# A nanobody against a Streptomyces TRM11 family methyltransferase

A leucine projects from a helix of the target, a TRM11 family SAM-dependent methyltransferase from Streptomyces, and the starting nanobody gathers aromatic side chains around it. Beside that helix runs a strand with its backbone available for pairing.

Target sequence: MGRRPAHRRVYKNATIPGTLHPPVAAAMAQAAELRPGQRVLDPCCGAGTLLIEAHHTAPGTTLLGFDLDPAARRAARENAGRLPVTVRRGDAGALPLTDRSVDRVLCNPPWGAQVDAAGRLAGRPERWWHELARVLTDVGRAVVLLPDASSLAHALAVGLSPVHVQRLSLFGSRPLLIHLERRVLAPPKWRGELRDQPPVAAAEQRRTRRSR

Starting nanobody: QVQLQESGGGLVQAGGSLRLSCAASGRTDSLFWVGWFRKAPGKEREFVAAIILEEGIIYYADSVKGRFAFSRDNAKNTVYLQMNSLKPEDTAVYYCVALLSSYVSPRSMRLNDYWGQGTQVTVSS

Predicted structure:
């Protein structure tokens, strides 16, 4: 089994609960098809493993991580060392980033079993999906590790298309490695949703008008 | 490629029932995931119910669990959403959505999503 680049991971010596294994992080970074000049985000960066692997996969990317947990940020800075990885305090459900500002997202989000799912993510996984869809460029890509296929419904709800799924086997769990891209073709126009669809009460008041 | 045709929407009083149908045609042997979403004015798209075909697992949004029942007829390549105990907040356009898969390796699939045209459900008080 080739661990790429395992020997270059000697810098990694700080961990926190839920730290992603470097071979999985390397596979995720490779799947993102990173190119120099791209802005790469991990909105729940933990110990920084995904961003460090992104650097090794494509030097010359801009690497930005957020985490609400100061221990995670400390571990990420220690692991990054002199690598150009920026780690900031931030809430993945309300990122301090402008719309369409990120070319790639790599994330192992802290869902369900996450003890530190605080802030705007507590009990609200839809906020993570909204922010993911908001910050990605029109041609951006996300590579995320999710617990099961029910998560595909969340991606579809925010206009992201799951374009690839790989089932992994990790210490008795079988998470999905999912590639997401912004949907190229919009769904058909929502009938009456935009300008012609009245609210339920208005529709009852318009008993002779056609619904469109 | 697959084409999805929804039917069964309409106007119904609160407490009533409707059954939505989604007939799939085309490359139906590659269906991986089929489900229903709904969109009401001023609200985000909301997941309703889905089946993961290879596993046979059906799952529901919390807002409809116990009131809606998902089923399918493999011979007709059709899925159904039986909607009981309807409430005014169920008023929306309901969309059938399918993910088609093609295996790249035993544990890896390329996916494509397809959406139907939508069918209106209006629940009056």
């Amino acid at each position: 089994m080739g661990r790429r680049p395992a020997h270059r991971r000697v810098y990694k010596n700080a961990t926190i609960p839920g730290t992603l294994h470097p071979p999985v992080a390397a596979a995720m970074a490779q799947a993102a098809e990173l190119r120099p000049g791209q802005r790469v985000l991990d909105p729940c960066c933990g110990a920084g493993t995904l961003l460090i692997e992104a650097h090794h996969t494509a030097p010359g990317t801009t690497l930005l991580g957020f985490d609400l947990d100061p221990a995670a940020r400390r571990a990420a800075r220690e692991n990054a060392g002199r690598l150009p990885v920026t780690v900031r305090r931030g809430d993945a459900g309300a990122l301090p980033l402008t719309d369409r500002s990120v070319d790639r997202v790599l994330c192992n989000p802290p869902w369900g079993a996450q003890v530190d799912a605080a802030g705007r993510l507590a009990g609200r996984p839809e906020r993570w999906w909204h922010e993911l869809a908001r910050v990605l460029t029109d041609v951006g890509r996300a590579v995320v590790l999710l617990p099961d296929a029910s998560s595909l419904a969340h991606a579809l709800a925010v206009g992201l298309s799951p374009v690839h799924v790989q089932r992994l086997s990790l210490f008795g769990s079988r998470p999905l490695l999912i590639h997401l891209e912004r949907r190229v073709l919009a769904p058909p126009k929502w009938r009456g949703e935009l300008r012609d669809q009245p609210p339920v009460a208005a529709a009852e008041q318009r008993r002779t008008r056609r619904s469109r | 490629q697959v084409q999805l045709q929804e039917s069964g929407g309409g106007l119904v009083q609160a407490g009533g029932s409707l059954r939505l149908s989604c007939a799939a045609s085309g490359r139906t042997d590659s269906l991986f995931w089929v489900g229903w979403f709904r969109k009401a004015p001023g609200k985000e798209r909301e997941f309703v119910a889905a089946i993961i075909l290879e596993e046979g697992i059906i799952y529901y949004a919390d807002s409809v669990k116990g009131r809606f029942a998902f089923s399918r007829d493999n011979a007709k390549n059709t899925v159904y959403l039986q909607m009981n105990s309807l409430k005014p907040e169920d008023t929306a356009v309901y969309y059938c959505v399918a993910l088609l898969s093609s295996y790249v390796s035993p544990r890896s699939m390329r996916l494509n999503d397809y959406w139907g045209q939508g069918t209106q459900v209006t629940v009056s008080s």

Every structure and every change in binding described here is computed, and none has been confirmed by measurement. Numbering is sequential along each chain and follows no antibody scheme.

That leucine is Leu156, and the binder's Trp33, Phe37, Leu99, Asp113 and Trp115 all touch it. CDR2 rests on target Ala149 and Ser150, while CDR3 pairs with the strand through backbone hydrogen bonds, from binder Arg107, Met109 and Leu111 to target Arg167, Val165 and Val163 respectively. This design is our first baseline.

## Ile52Pro + Tyr59Met

The binder with Ile52Pro + Tyr59Met is predicted to bind far less avidly than the baseline. In CDR2, Ile52 lies against target Ala149 and Tyr59 against target Ser150, but the variant cannot be placed reliably. Proline may distort the backbone, or the tyrosine ring may be missed; the pair leaves both possibilities open.

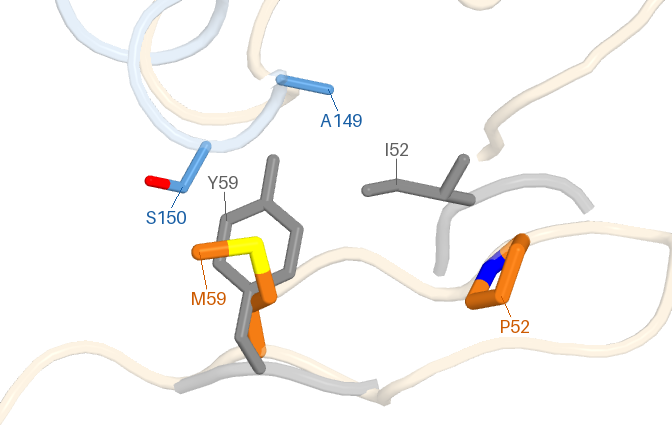
Ile52Pro + Tyr59Met laid onto the earlier pose, with old side chains gray, new ones orange, and target Ala149 and Ser150 blue. Dashes in these pictures mark polar contacts in a single prediction; the text follows the consensus of the predictions, so the two can differ.

## Trp33Ser

Predicted binding after Trp33Ser is far worse than that of the baseline. This CDR1 tryptophan covers Ala153 and Leu156 on the target helix, and with serine no convincing pose emerges. Presumably a small hydroxyl side chain cannot replace a broad ring over such a nonpolar patch.

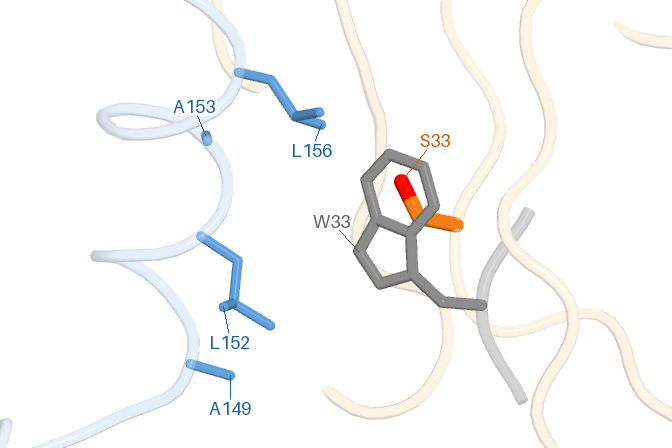
Trp33Ser beside target Ala149, Leu152, Ala153 and Leu156.

## Asp113Tyr

If I had to sum up the prediction for Asp113Tyr, it would be much worse. In CDR3, Asp113 touches target Leu156, hydrogen-bonds to Ser161 and forms a salt bridge with Arg183. Tyrosine lies against target Leu156, Ser161, Pro162 and Leu185 and bonds to the Pro162 backbone, but gives up the original polar interactions. The binder shifts, its Arg45 leaving target Ala157 and its Leu99 leaving Leu152 and Pro162. I infer that the extra surface does not repay the lost charge.

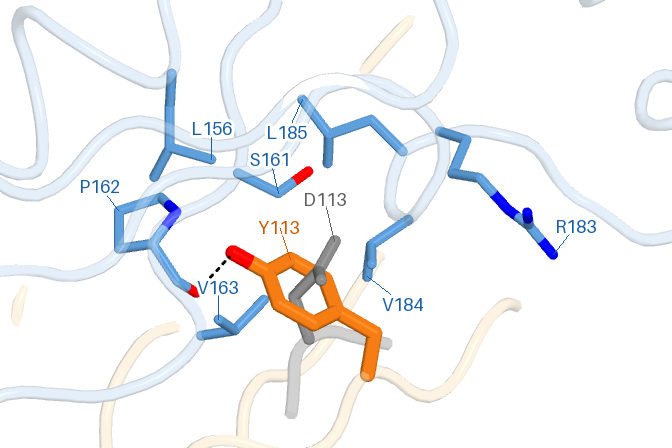
Asp113Tyr among target Leu156, Ser161, Pro162, Arg183 and Leu185.

## Leu111Trp

Per the model, binding after Leu111Trp moves sharply downward from the baseline. The CDR3 leucine fits against target Pro162, Val163 and Val165. Tryptophan keeps the backbone bond to Val163, trades Pro162 for His164 and bonds to the Val165 backbone. The pose moves, and although binder Arg110 now reaches Val163, binder Arg107, Ser108 and Met109 lose their hydrogen bonds to the strand. The large ring seems to pry the pairing apart.

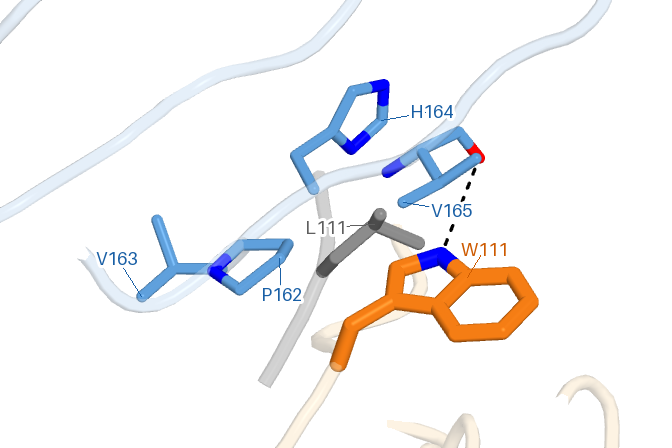
Leu111Trp along target Pro162, Val163, His164 and Val165.

## Val97Tyr

With Val97Tyr, the binder is expected to hold the target much less avidly than the baseline does. Val97, at the base of CDR3, only grazes target Leu156, whereas tyrosine presses against it. In the shifted pose, binder Tyr95 gains target Pro187, but binder Phe37, Arg45 and Leu99 lose Ala153, Ala157 and Leu152 respectively. The added bulk probably pushes its neighbours off the helix.

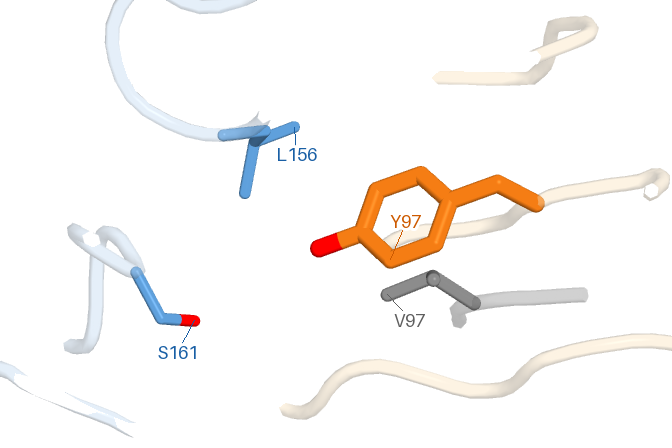
Val97Tyr near target Leu156 and Ser161.

## Ser108Tyr

Computed binding after Ser108Tyr is far poorer than the baseline's. The CDR3 serine hydrogen-bonds to target His164 and touches Gln166. Tyrosine does both and also leans on His164, while the pose shifts and binder Trp115 loses target Leu156. The local contacts do not explain so large a drop, though the bigger side chain may seat the loop differently.

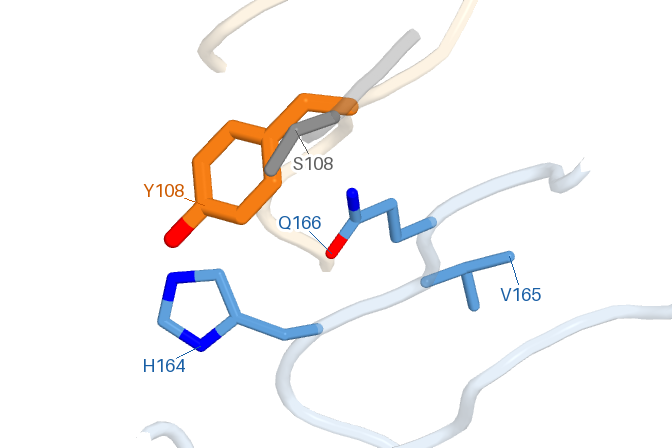
Ser108Tyr beside target His164, Val165 and Gln166.

## Tyr59His + Leu111Phe

My short reading of the prediction for Tyr59His + Leu111Phe is far worse. The baseline has Tyr59 on target Ser150 and Leu111 on the target strand, but the variant finds no dependable placement. Separate parts of the interface change at once, so neither mutation can be singled out.

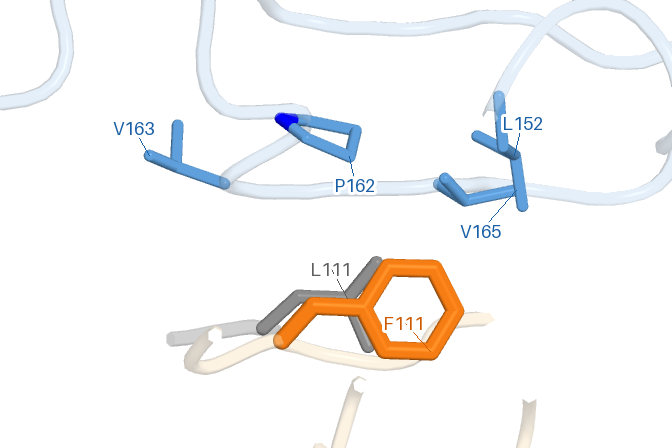
Leu111Phe with target Leu152, Pro162, Val163 and Val165.

## Phe32Tyr + Leu111Phe

Modelled binding after Phe32Tyr + Leu111Phe falls far below the baseline. In CDR1, either ring at position 32 merely brushes target Leu152. Binder Phe111 keeps the backbone bond to target Val163 and the contact with Val165, but lacks leucine's packing against Pro162 and Val163. Binder Met109 also loses its packing against Val165, and Arg45 leaves target Ala157. I suspect an aromatic ring fits poorly at 111, as with tryptophan, although phenylalanine is not tested alone.

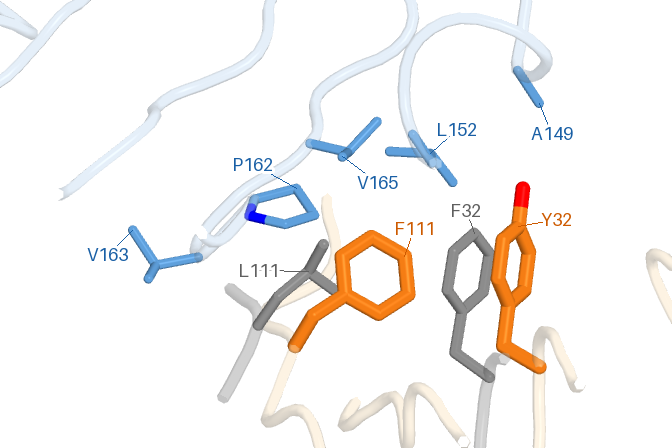
Phe32Tyr + Leu111Phe with target Ala149, Leu152, Pro162, Val163 and Val165.

## Leu99Phe + Arg107Tyr

The binder carrying Leu99Phe + Arg107Tyr is predicted to bind much less avidly than the baseline. In CDR3, Leu99 bridges helix and strand by touching target Leu152, Leu156 and Pro162; phenylalanine retains only Leu156. Binder Tyr107 preserves the backbone bond to target Arg167. As the binder shifts, its Tyr95 gains target Pro187, but its Trp33 loses Ala153 and its Phe37 loses Ala153 and Ala157. That suggests crowding at 99, without clearing the other mutation.

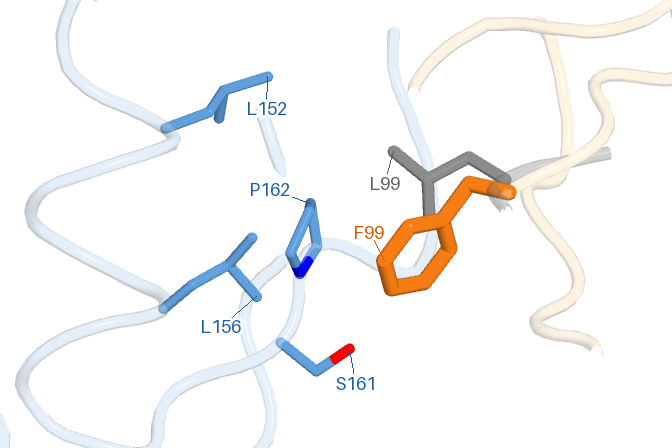
Leu99Phe among target Leu152, Leu156, Ser161 and Pro162.

## Leu99Ser + Arg107Tyr

Expected binding after Leu99Ser + Arg107Tyr is far worse than that of the baseline. The placement is too uncertain to read new contacts. Serine would plausibly leave the hydrophobic space between the target's helix and strand unfilled, but both variants at 99 also carry Arg107Tyr, which could contribute to either result.

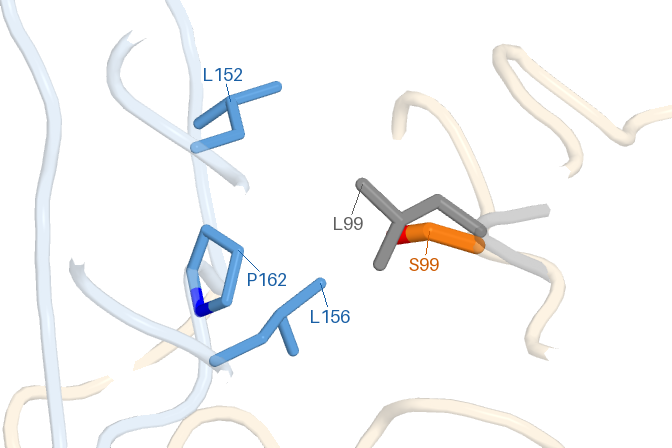
Leu99Ser laid onto the earlier pose, with target Leu152, Leu156 and Pro162.

## Ile52Val

In a word, the prediction for Ile52Val is better. Valine touches target Ala149 just as isoleucine does, and the pose shifts. Removing one carbon while keeping a branched, nonpolar side chain may let CDR2 settle more comfortably, though the contacts themselves show no reason for the gain. This variant becomes the baseline.

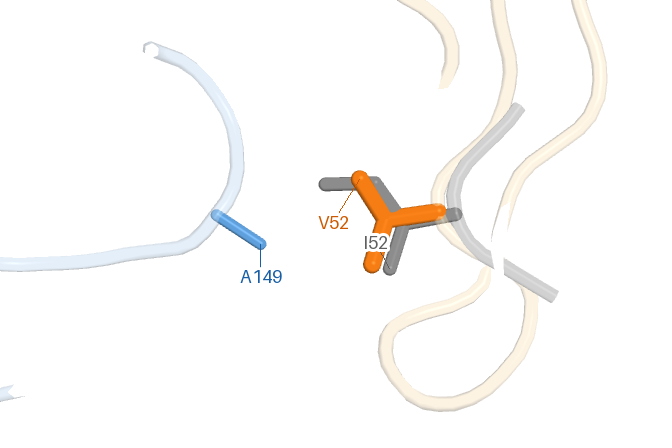
Ile52Val beside target Ala149, with the old binder laid onto the new pose.

## Asn112Tyr + Asp113Glu

Per the model, binding after Asn112Tyr + Asp113Glu moves upward from the Ile52Val baseline. Neither residue at CDR3 position 112 makes a persistent target contact. Glu113 keeps aspartate's interactions with target Leu156, Ser161 and Arg183, and now also packs against that arginine. The pose adjusts: binder Phe32 gains target Val165, while binder Leu99 loses Leu152 and Trp115 loses Leu156. The longer acid may suit Arg183 better, but an indirect effect of Tyr112 cannot be excluded. Both mutations join the baseline.

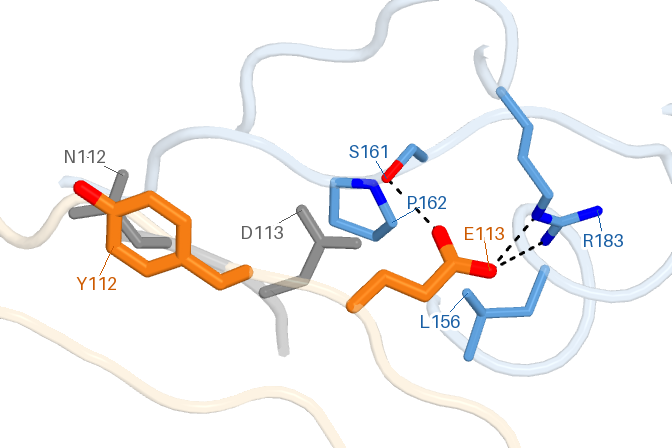
Asn112Tyr + Asp113Glu with target Leu156, Ser161, Pro162 and Arg183.

## Ser108Asp

The binder with Ser108Asp is expected to bind far less avidly than this new baseline. Serine still hydrogen-bonds to target His164 there, whereas aspartate yields no trustworthy pose. A carboxylate may be costly to bury so close to the paired backbones.

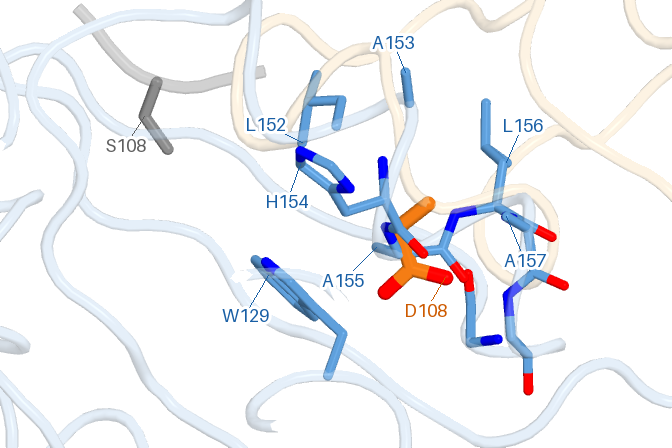
Ser108Asp laid onto the earlier pose, with target residues including Trp129, Leu152, Ala153, Leu156 and Leu160.

## Arg107Thr + Met109Phe

Predicted binding after Arg107Thr + Met109Phe is much worse than the baseline's. Binder Arg107 and Met109 pair with the backbone of target Arg167 and Val165, and the methionine also rests against Val165. The variant has no well-defined pose. Backbone bonds can in principle survive such substitutions, so I suspect altered loop shape or a poorly fitting ring, without being able to choose.

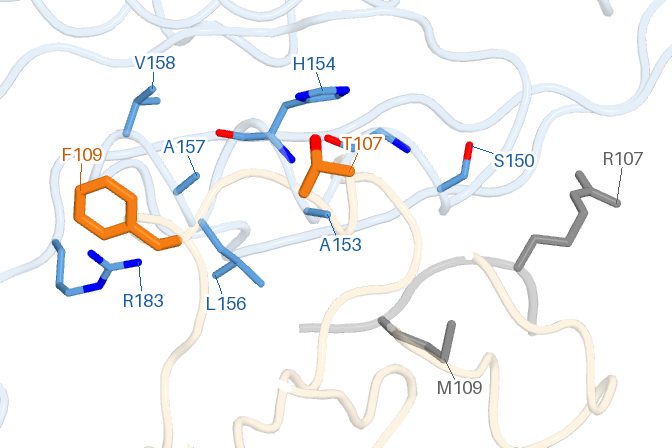
Arg107Thr + Met109Phe laid onto the earlier pose, with target residues including Ser150, Ala153, Leu156 and Arg183.

## Ser108Asn

Summed up briefly, the computed result for Ser108Asn is far worse. Asparagine could in principle replace serine's hydrogen bond to target His164, yet no reliable complex results. Since it is neutral, charge alone cannot explain this position. A need for a very small side chain would fit tyrosine, aspartate and asparagine alike.

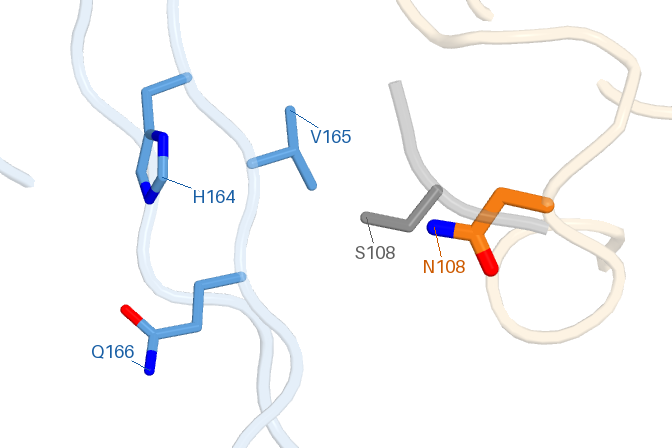
Ser108Asn beside target His164, Val165 and Gln166.

## Ser108Thr + Met109Phe

Modelled binding after Ser108Thr + Met109Phe drops steeply from the baseline. The original residues engage target His164 and Val165, and the variant cannot be positioned with confidence. Threonine keeps the hydroxyl but adds a methyl group, which may already be too much. However, Met109Phe also appears in an earlier unfavourable pair and could be responsible.

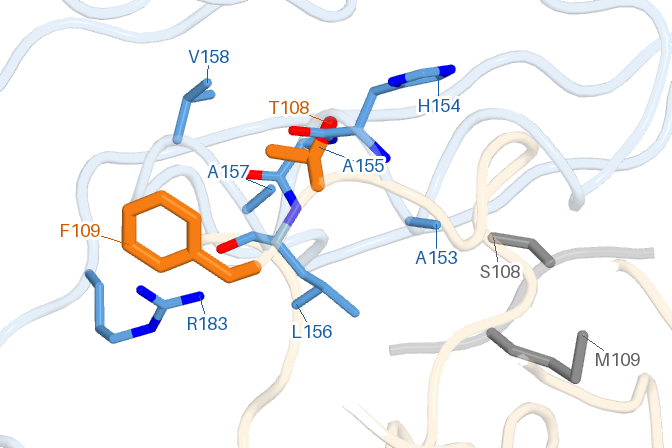
Ser108Thr + Met109Phe laid onto the earlier pose, with target residues including Ala153, Leu156, Ala157 and Arg183.

## Ile52Val + Asn112Tyr + Asp113Glu

The best design overall carries Ile52Val + Asn112Tyr + Asp113Glu. It is predicted to bind far better than the starting nanobody, and its interface is modelled with confidence.

Final sequence: QVQLQESGGGLVQAGGSLRLSCAASGRTDSLFWVGWFRKAPGKEREFVAAIVLEEGIIYYADSVKGRFAFSRDNAKNTVYLQMNSLKPEDTAVYYCVALLSSYVSPRSMRLYEYWGQGTQVTVSS

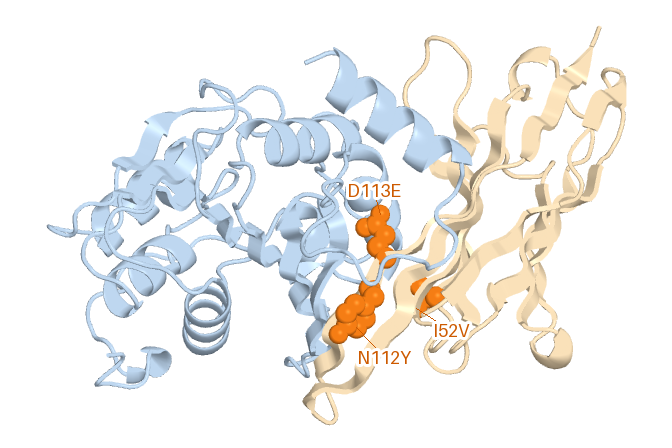
The whole final complex, with the target pale blue, the binder pale orange and the side chains that differ from the start as orange spheres.

In this complex, binder Glu54 and Glu55 form salt bridges with target Arg167, and binder Phe32 spans target Ala149 and Val165, although none of these residues is mutated. Binder Arg45 sits near target Arg183, a potentially unfavourable meeting of like charges.

On the target helix, the predictions favor aromatic cover for Ala153, Leu156 and Ala157, supplied by binder Trp33, Phe37 and Phe47, with the direct evidence coming from Trp33. Against target Ala149, they prefer a compact valine at binder position 52. Along the strand, they favor intact backbone pairing through binder positions 107, 109 and 111, with a small serine at 108 for target His164 and an aliphatic leucine at 111. Binder position 113 appears to need an acid for target Ser161 and Arg183, and glutamate, tested only alongside Tyr112, fares best. Binder Tyr59, Leu99, Arg107 and Met109 are reasonable to keep, though they are changed only in pairs.

The predictions argue against replacing Trp33 with a small polar residue, enlarging Ser108, or putting aromatic rings at binder positions 97, 111 or 113. On this surface, a bulkier side chain often gains a local contact while its neighbours lose theirs.